Scientist: The target is a type II toxin-antitoxin system HicB family antitoxin from Megasphaera: MKVSYPAIFYEEKIGNYTVFFPDFQQVTCGDDLADAEFMAKDCLSLLITIEKEDRHKIPKPTPIEDLDMHCIDSEDWEYVRAFVKMIEIDI

The starting binder is a nanobody: EVQLVESGGGLVQPGRSLTLSCAASGFTVSELNMGWYRQAPGKQRELVAAIFRRVTVYADSVKGRFTISRDNAKNSIYLQMNSLRPEDTALYYCAALNTSQKKVYWGQGTQVTVSS

Here is the predicted structure of the unmutated complex.
């Protein structure tokens, strides 16, 4: 079974990434885009596992058009650009 | 064996502050996505704050009032809770997410009650 969720990728000055899942309000990181995509899939898999273990209803994916690209606000944190990728995993 | 032990909960008046502590053993806190979650009676457990590497994330309801921090020397994370409100009343859990091993570790929780 496949599930897909939007993730916001924030590219930082040194080329690393912070990846945010709005539907789960959780973050992961990557050293480059490829690593960030890999880490995002693993992170999403774990987030869904947590919701199932807690017997919570898994949140519906937020449509891309409804995302707030500025919703993450870490202290003194800056990014060069942000974009959305749909992260798909098989569960 | 991985363990997470929370402390610092209690009963406080609105507008006051508390600091929660989570001491970890069995892993190094800098290696994992560490976070604070809370569950109020009759509600789903929700993320309050998380720290992973150099990035912190906060729930909208606590932004500007709560601060997560990490002390690698004590292998601990903290939650500084300022300007507490009655709606912050909950059982607060420390959690560690190991995405590579697809594991979540939970503490037993510490109760925070904000009331006159």
């Amino acid at each position: 079974m496949k599930v897909s969720y939007p993730a916001i990728f924030y590219e930082e000055k040194i080329g690393n990434y912070t990846v945010f899942f709005p539907d789960f309000q959780q973050v992961t990181c990557g050293d480059d885009l490829a690593d960030a995509e890999f880490m995002a899939k693993d992170c999403l898999s774990l987030l869904i596992t947590i919701e199932k273990e807690d017997r919570h209803k898994i949140p519906k994916p937020t449509p891309i058009e409804d995302l707030d690209m500025h919703c993450i606000d870490s202290e003194d944190w800056e990014y060069v650009r942000a974009f959305v990728k749909m992260i798909e995993i098989d569960i | 064996e991985v363990q997470l032990v929370e402390s610092g909960g209690g009963l406080v008046q609105p507008g006051r502050s508390l600091t929660l502590s989570c001491a970890a053993s069995g892993f190094t806190v800098s290696e994992l996505n560490m976070g604070w979650y809370r569950q109020a009676p009759g509600k789903q457990r929700e993320l309050v704050a998380a720290i992973f590497r150099r990035v912190t994330v906060y729930a909208d309801s606590v932004k500007g009032r709560f601060t997560i921090s990490r002390d690698n020397a004590k292998n601990s994370i903290y939650l500084q809770m300022n300007s507490l409100r009655p709606e912050d009343t909950a059982l607060y859990y420390c959690a560690a997410l190991n995405t590579s091993q697809k594991k979540v570790y939970w503490g037993q929780g510490t109760q925070v009650t904000v009331s006159s």

Numbering each chain sequentially, without an antibody scheme, how does the binder sit?

Colleague: The structures and binding changes here are all computed predictions, not measurements. The binder's CDR2 lies against the target's strands and a nearby loop, while CDR3 meets a helix carrying target Asp42, Cys43, Leu46 and Ile50. Binder Asn33 in CDR1 and Tyr37 in the framework hydrogen-bond to target Gln26, and framework Arg45 forms a salt bridge with target Asp54.

Scientist: Binder Asn33 hydrogen-bonds to the backbone of target Val27 as well as to Gln26. True or false: Asn33→Gln strengthens predicted binding.

Colleague: False; predicted binding gets weaker. The variant has no reliable placement, so I can only infer that the extra methylene carries the amide past its partners.

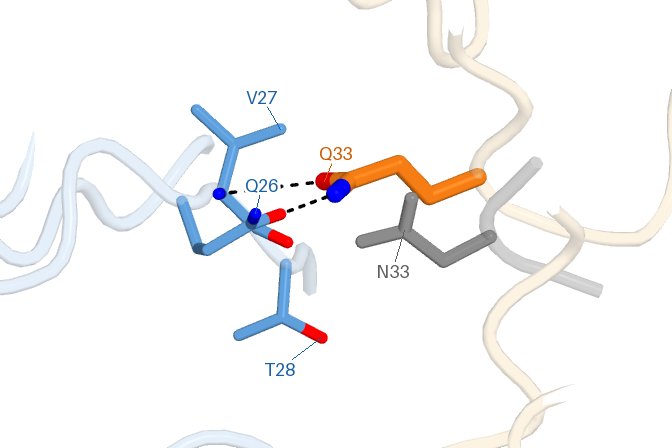
Asn33→Gln, with the old side chain gray, the new one orange, and target Gln26, Val27 and Thr28 blue. In every panel, a dashed line is a polar contact in that particular model; the text goes by what most predictions agree on, which may be fewer bonds.

Scientist: Binder Val55 in CDR2 rests against target Thr18 and Ile72. Is Val55→Ile expected to bind less or more avidly than the running best, still the starting design?

Colleague: Less avidly. Its modelled position is uncertain, but isoleucine keeps the hydrophobic, branched character, so its added size may be the problem.

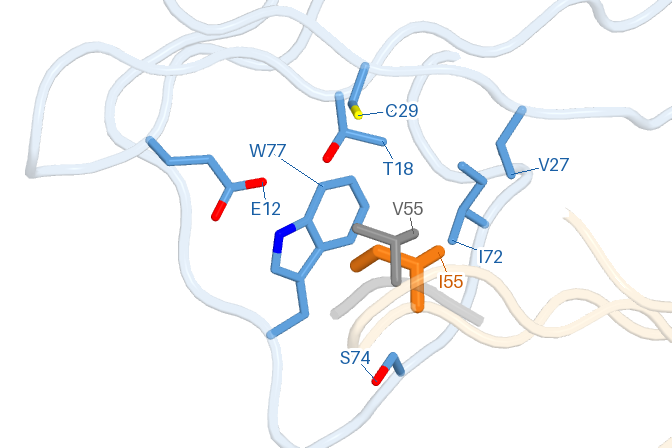
Val55→Ile among target residues including Thr18, Ile72 and Trp77.

Scientist: Binder Leu97 in CDR3 contacts target Leu46 and Ile50. Can I order Leu97→Phe without worrying about losing binding?

Colleague: No, predicted binding drops sharply. No dependable arrangement emerges, though a rigid ring plausibly fits against this helix less well than leucine does.

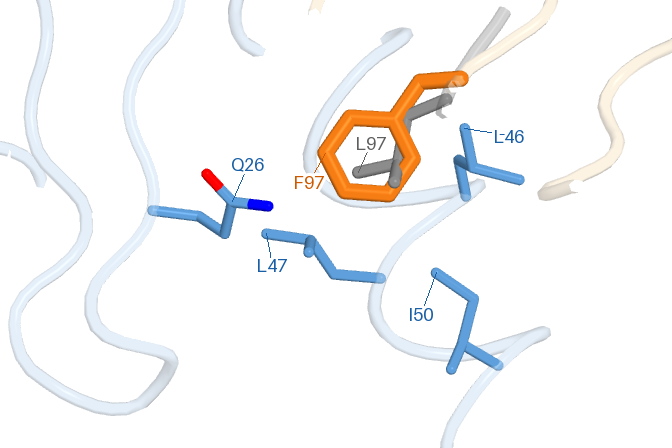
Leu97→Phe, overlaid on the earlier design's pose, with target Gln26, Leu46, Leu47 and Ile50.

Scientist: Binder Ser100 in CDR3 only grazes target Asp42. True or false: relative to the running best, Ser100→Arg would favor modelled binding.

Colleague: True, and the replacement is carried forward. Arginine lies against target Met39, so its length probably reaches surface that serine leaves uncovered. Its positive charge may also suit this acidic stretch of helix.

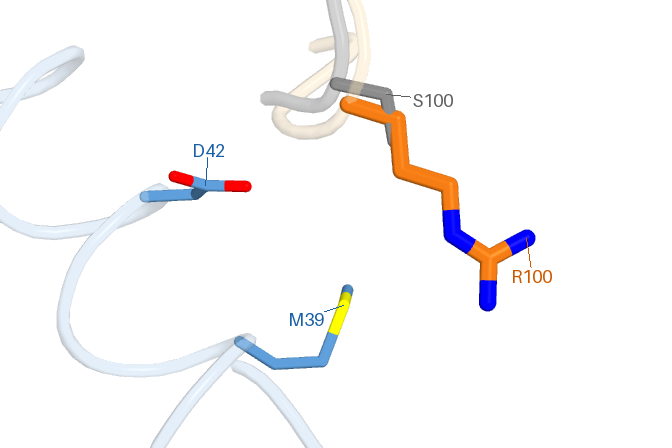
Ser100→Arg beside target Met39 and Asp42.

Scientist: In the new running best, binder Val55 touches target Thr18 and Trp77. Pick the word for predicted binding with Val55→Asp: stronger or weaker?

Colleague: Much weaker. The new contacts are uncertain, but burying a carboxylate against a largely nonpolar patch is probably costly. Taken with the isoleucine step, this suggests that both size and polarity matter here.

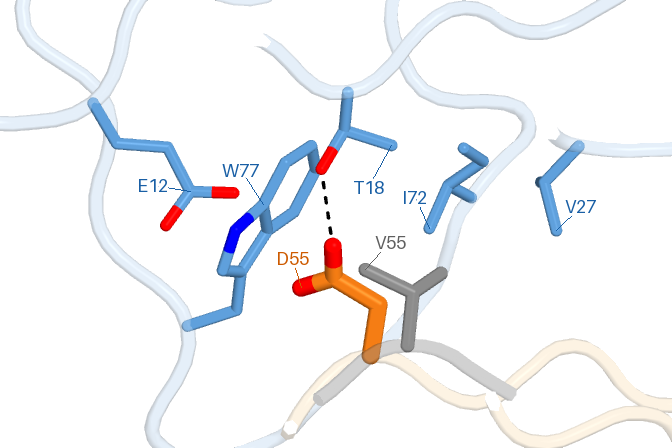
Val55→Asp with target Glu12, Thr18, Val27, Ile72 and Trp77.

Scientist: Binder Asn33 still bonds to target Gln26 and the Val27 backbone. True or false: Asn33→Ser strengthens computed binding.

Colleague: False; computed binding gets far weaker, and the variant cannot be placed with confidence. Serine may be too short to span both partners, just as glutamine may be too long.

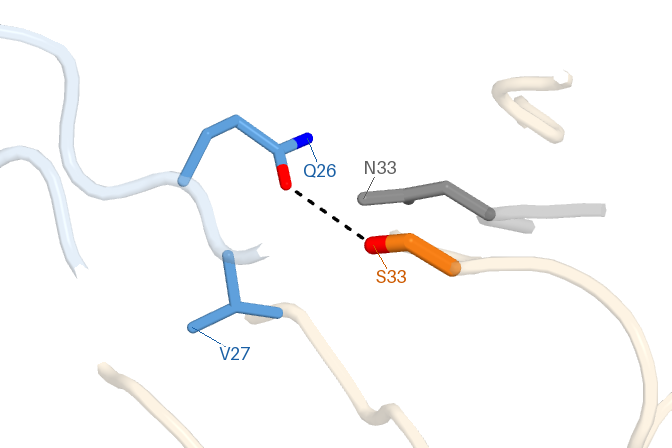
Asn33→Ser beside target Gln26 and Val27.

Scientist: Binder Val57 in CDR2 sits against target Phe20. Is Val57→Met predicted to bind less or more avidly than the running best?

Colleague: Less avidly. Methionine keeps target Phe20 and also reaches Val27, so the contacts don't explain the loss. Holding a flexible side chain still may cost more than the added contact returns.

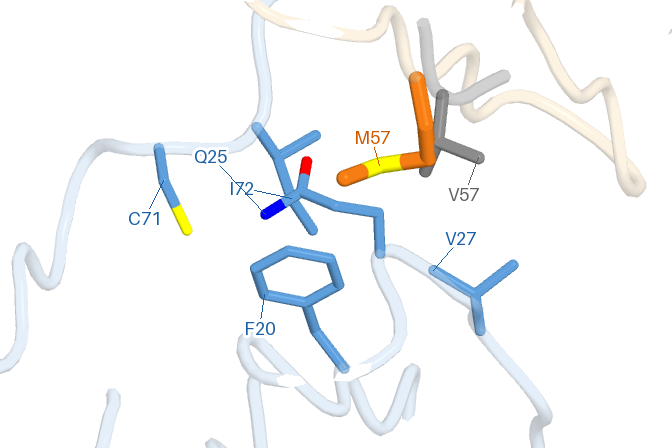
Val57→Met among target residues including Phe20, Val27 and Ile72.

Scientist: Binder Thr99 in CDR3 contacts target Asp42 and Cys43. Can I order Thr99→Val without risking binding?

Colleague: Yes, binding is predicted to improve, and this becomes the running best. Valine keeps both contacts and adds target Met39. Trading a hydroxyl for a methyl preserves the shape and likely suits the nonpolar methionine and cysteine. Elsewhere, binder Arg45 settles against target Asp54 and binder Thr56 gains a backbone hydrogen bond to target Ser74, which may contribute.

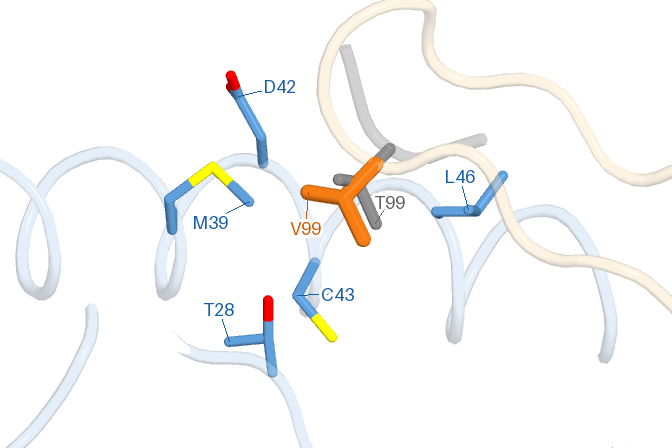
Thr99→Val with target Thr28, Met39, Asp42, Cys43 and Leu46.

Scientist: Binder Arg53 in CDR2 leans on target Cys29. True or false: relative to the running best, Arg53→Asp would favor predicted binding.

Colleague: False; predicted binding is about the same, so arginine stays. Aspartate makes no lasting contact with the target, which suggests that this side chain contributes little.

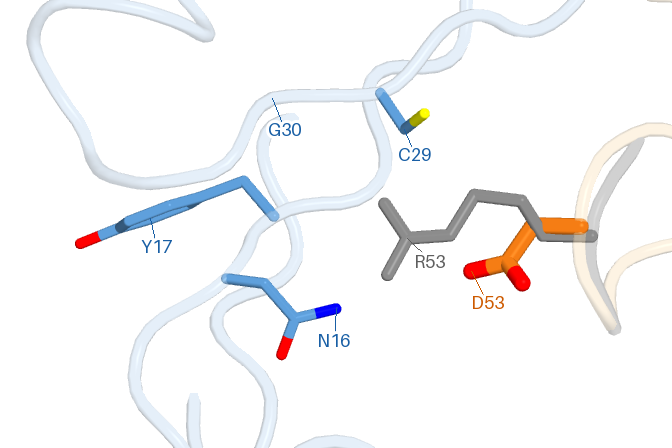
Arg53→Asp near target Asn16, Tyr17, Cys29 and Gly30.

Scientist: Binder Arg100 now forms a salt bridge with target Asp35 as well as touching Met39. Which word fits modelled binding with Arg100→Gly: stronger or weaker?

Colleague: Weaker. The salt bridge goes, and glycine hardly reaches target Met39. Binder Gln44 gains a hydrogen bond to target His56, while binder Arg45 loses its packing against target Asp54. Removing arginine's hold on the helix is the likely cause.

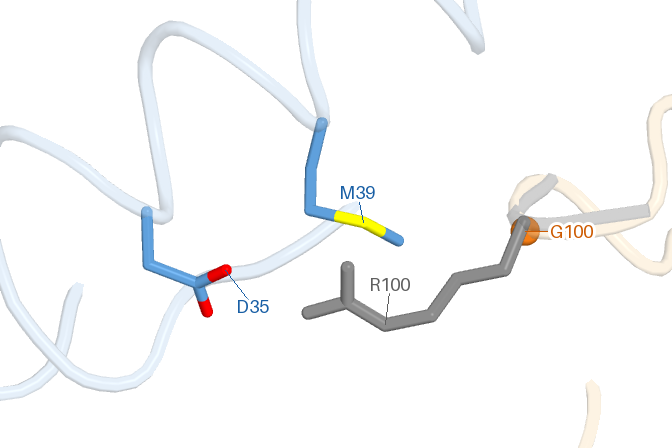
Arg100→Gly beside target Asp35 and Met39.

Scientist: Starting again from binder Arg100 on target Asp35 and Met39, true or false: Arg100→Leu strengthens predicted binding.

Colleague: False; it weakens in the prediction. Leucine keeps the contact with target Met39 but cannot pair with Asp35, and binder Arg45 again loses its packing on target Asp54. Hydrophobic contact alone seems not to replace the charge.

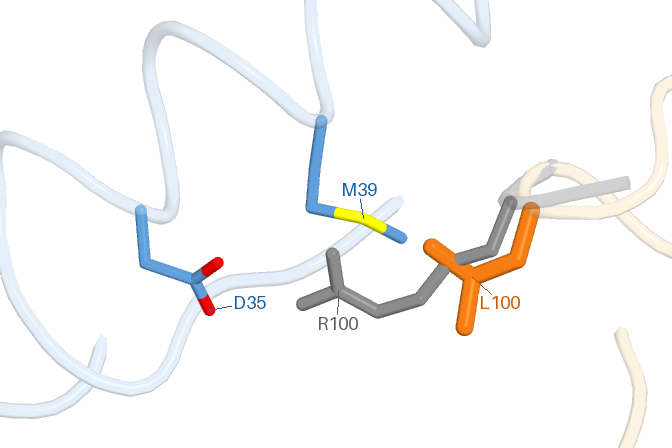
Arg100→Leu beside target Asp35 and Met39.

Scientist: Binder Leu97 still rests on target Leu46 and Ile50. Is Leu97→Tyr expected to bind less or more avidly than the running best?

Colleague: Far less avidly. Tyrosine touches target Gln26, Leu47 and Ile50 but leaves Leu46. Binder Arg45, Leu47 and Thr56 lose contacts with target Asp54, Gln26 and Ser74 respectively, while binder Gln44 and Arg54 gain hydrogen bonds to target His56 and Ser74. As with phenylalanine, the ring is probably too bulky, and here it appears to shift the wider interface.

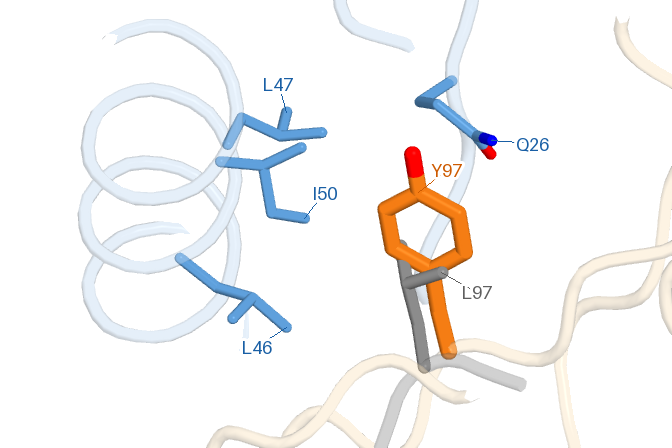
Leu97→Tyr with target Gln26, Leu46, Leu47 and Ile50.

Scientist: Can I order Arg100→Trp, replacing the binder's partner for target Asp35 and Met39, without worrying about losing binding?

Colleague: No, computed binding falls steeply. Tryptophan touches target Met39 but makes no salt bridge. Binder Val55 and Lys102 lose packing against target Ile72 and Asp42, and binder Thr56 loses its backbone bond to target Ser74. The large ring may unsettle other contacts on top of removing the charge.

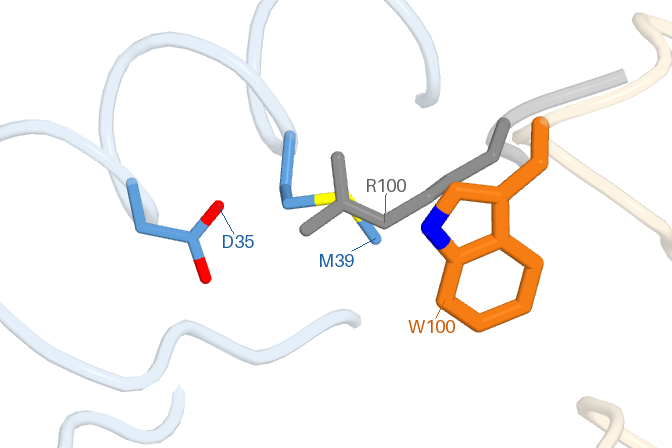
Arg100→Trp beside target Asp35 and Met39.

Scientist: Binder Asn33 retains its hydrogen bonds to target Gln26 and Val27. True or false: relative to the running best, Asn33→Arg would favor modelled binding.

Colleague: False; it is predicted to disfavor binding strongly. There is no trustworthy structure to interpret, but a long, charged side chain probably cannot fit where a short amide meets the target's strand.

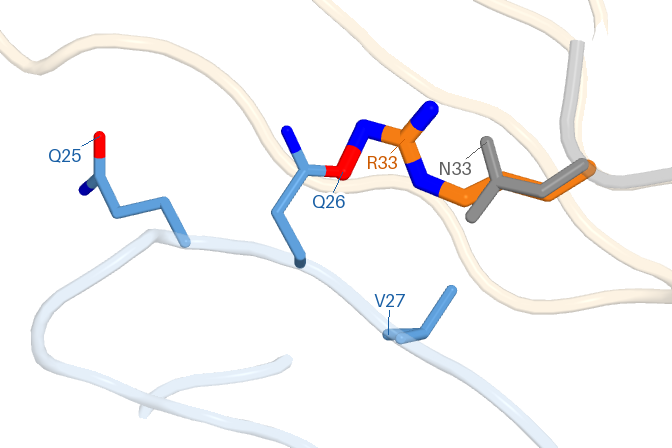
Asn33→Arg with target Gln25, Gln26 and Val27.

Scientist: Binder Tyr58 in CDR2 just brushes target Gln25 and Asp73. Pick the word for predicted binding with Tyr58→Leu: stronger or weaker?

Colleague: Neither; about equal, so tyrosine stays. Leucine only skims target Asp73, and binder Phe52 loses contact with target Val27. Position 58 seems too peripheral for this replacement to matter.

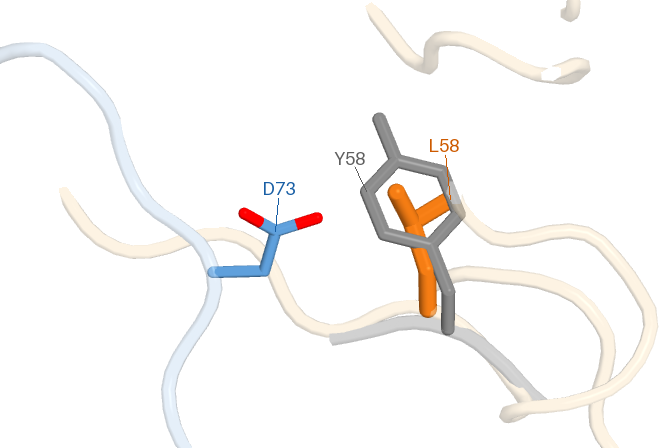
Tyr58→Leu near target Asp73.

Scientist: Binder Phe52 in CDR2 covers target Val27, Thr28 and Cys29. True or false: Phe52→Leu strengthens predicted binding.

Colleague: True, predicted binding improves, and the replacement is kept. Leucine touches the same residues, so the contacts alone don't explain the gain. A smaller aliphatic side chain may sit more comfortably against the strand.

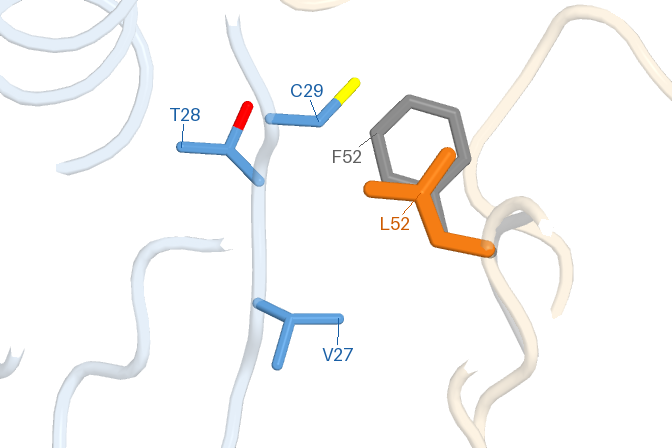
Phe52→Leu with target Val27, Thr28 and Cys29.

Scientist: Which design is best overall?

Colleague: The one carrying Phe52→Leu/Thr99→Val/Ser100→Arg, which has a confidently modelled interface and is predicted to bind far better than the start: EVQLVESGGGLVQPGRSLTLSCAASGFTVSELNMGWYRQAPGKQRELVAAILRRVTVYADSVKGRFTISRDNAKNSIYLQMNSLRPEDTALYYCAALNVRQKKVYWGQGTQVTVSS

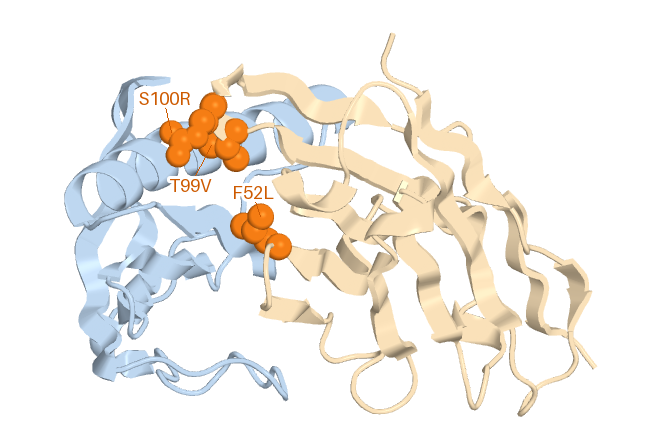
The whole final complex, with the target pale blue, the binder pale orange, and the side chains that differ from the start as orange spheres.

Scientist: What does this target want from a binder?

Colleague: Along the target's strands, the predictions favor compact side chains. They prefer asparagine at binder position 33, bonding to target Gln26 and the Val27 backbone, with leucine at binder position 52 and valines at 55 and 57 for nonpolar packing.

Against the helix, they favor binder Leu97 on target Leu46, binder Val99 on target Met39 and Cys43, and binder Arg100, which both covers target Met39 and pairs with Asp35. Salt bridges from binder Arg45 and Lys102 to target Asp54 and Asp42 also feature in the modelled interface, though no step tests them. Binder positions 53 and 58 tolerate the replacements tried.

On the binder, the predictions argue against lengthening or shortening Asn33, aromatic rings at 97, negative charge or extra bulk at 55, methionine at 57, and giving up the long, positive side chain at 100, especially for tryptophan.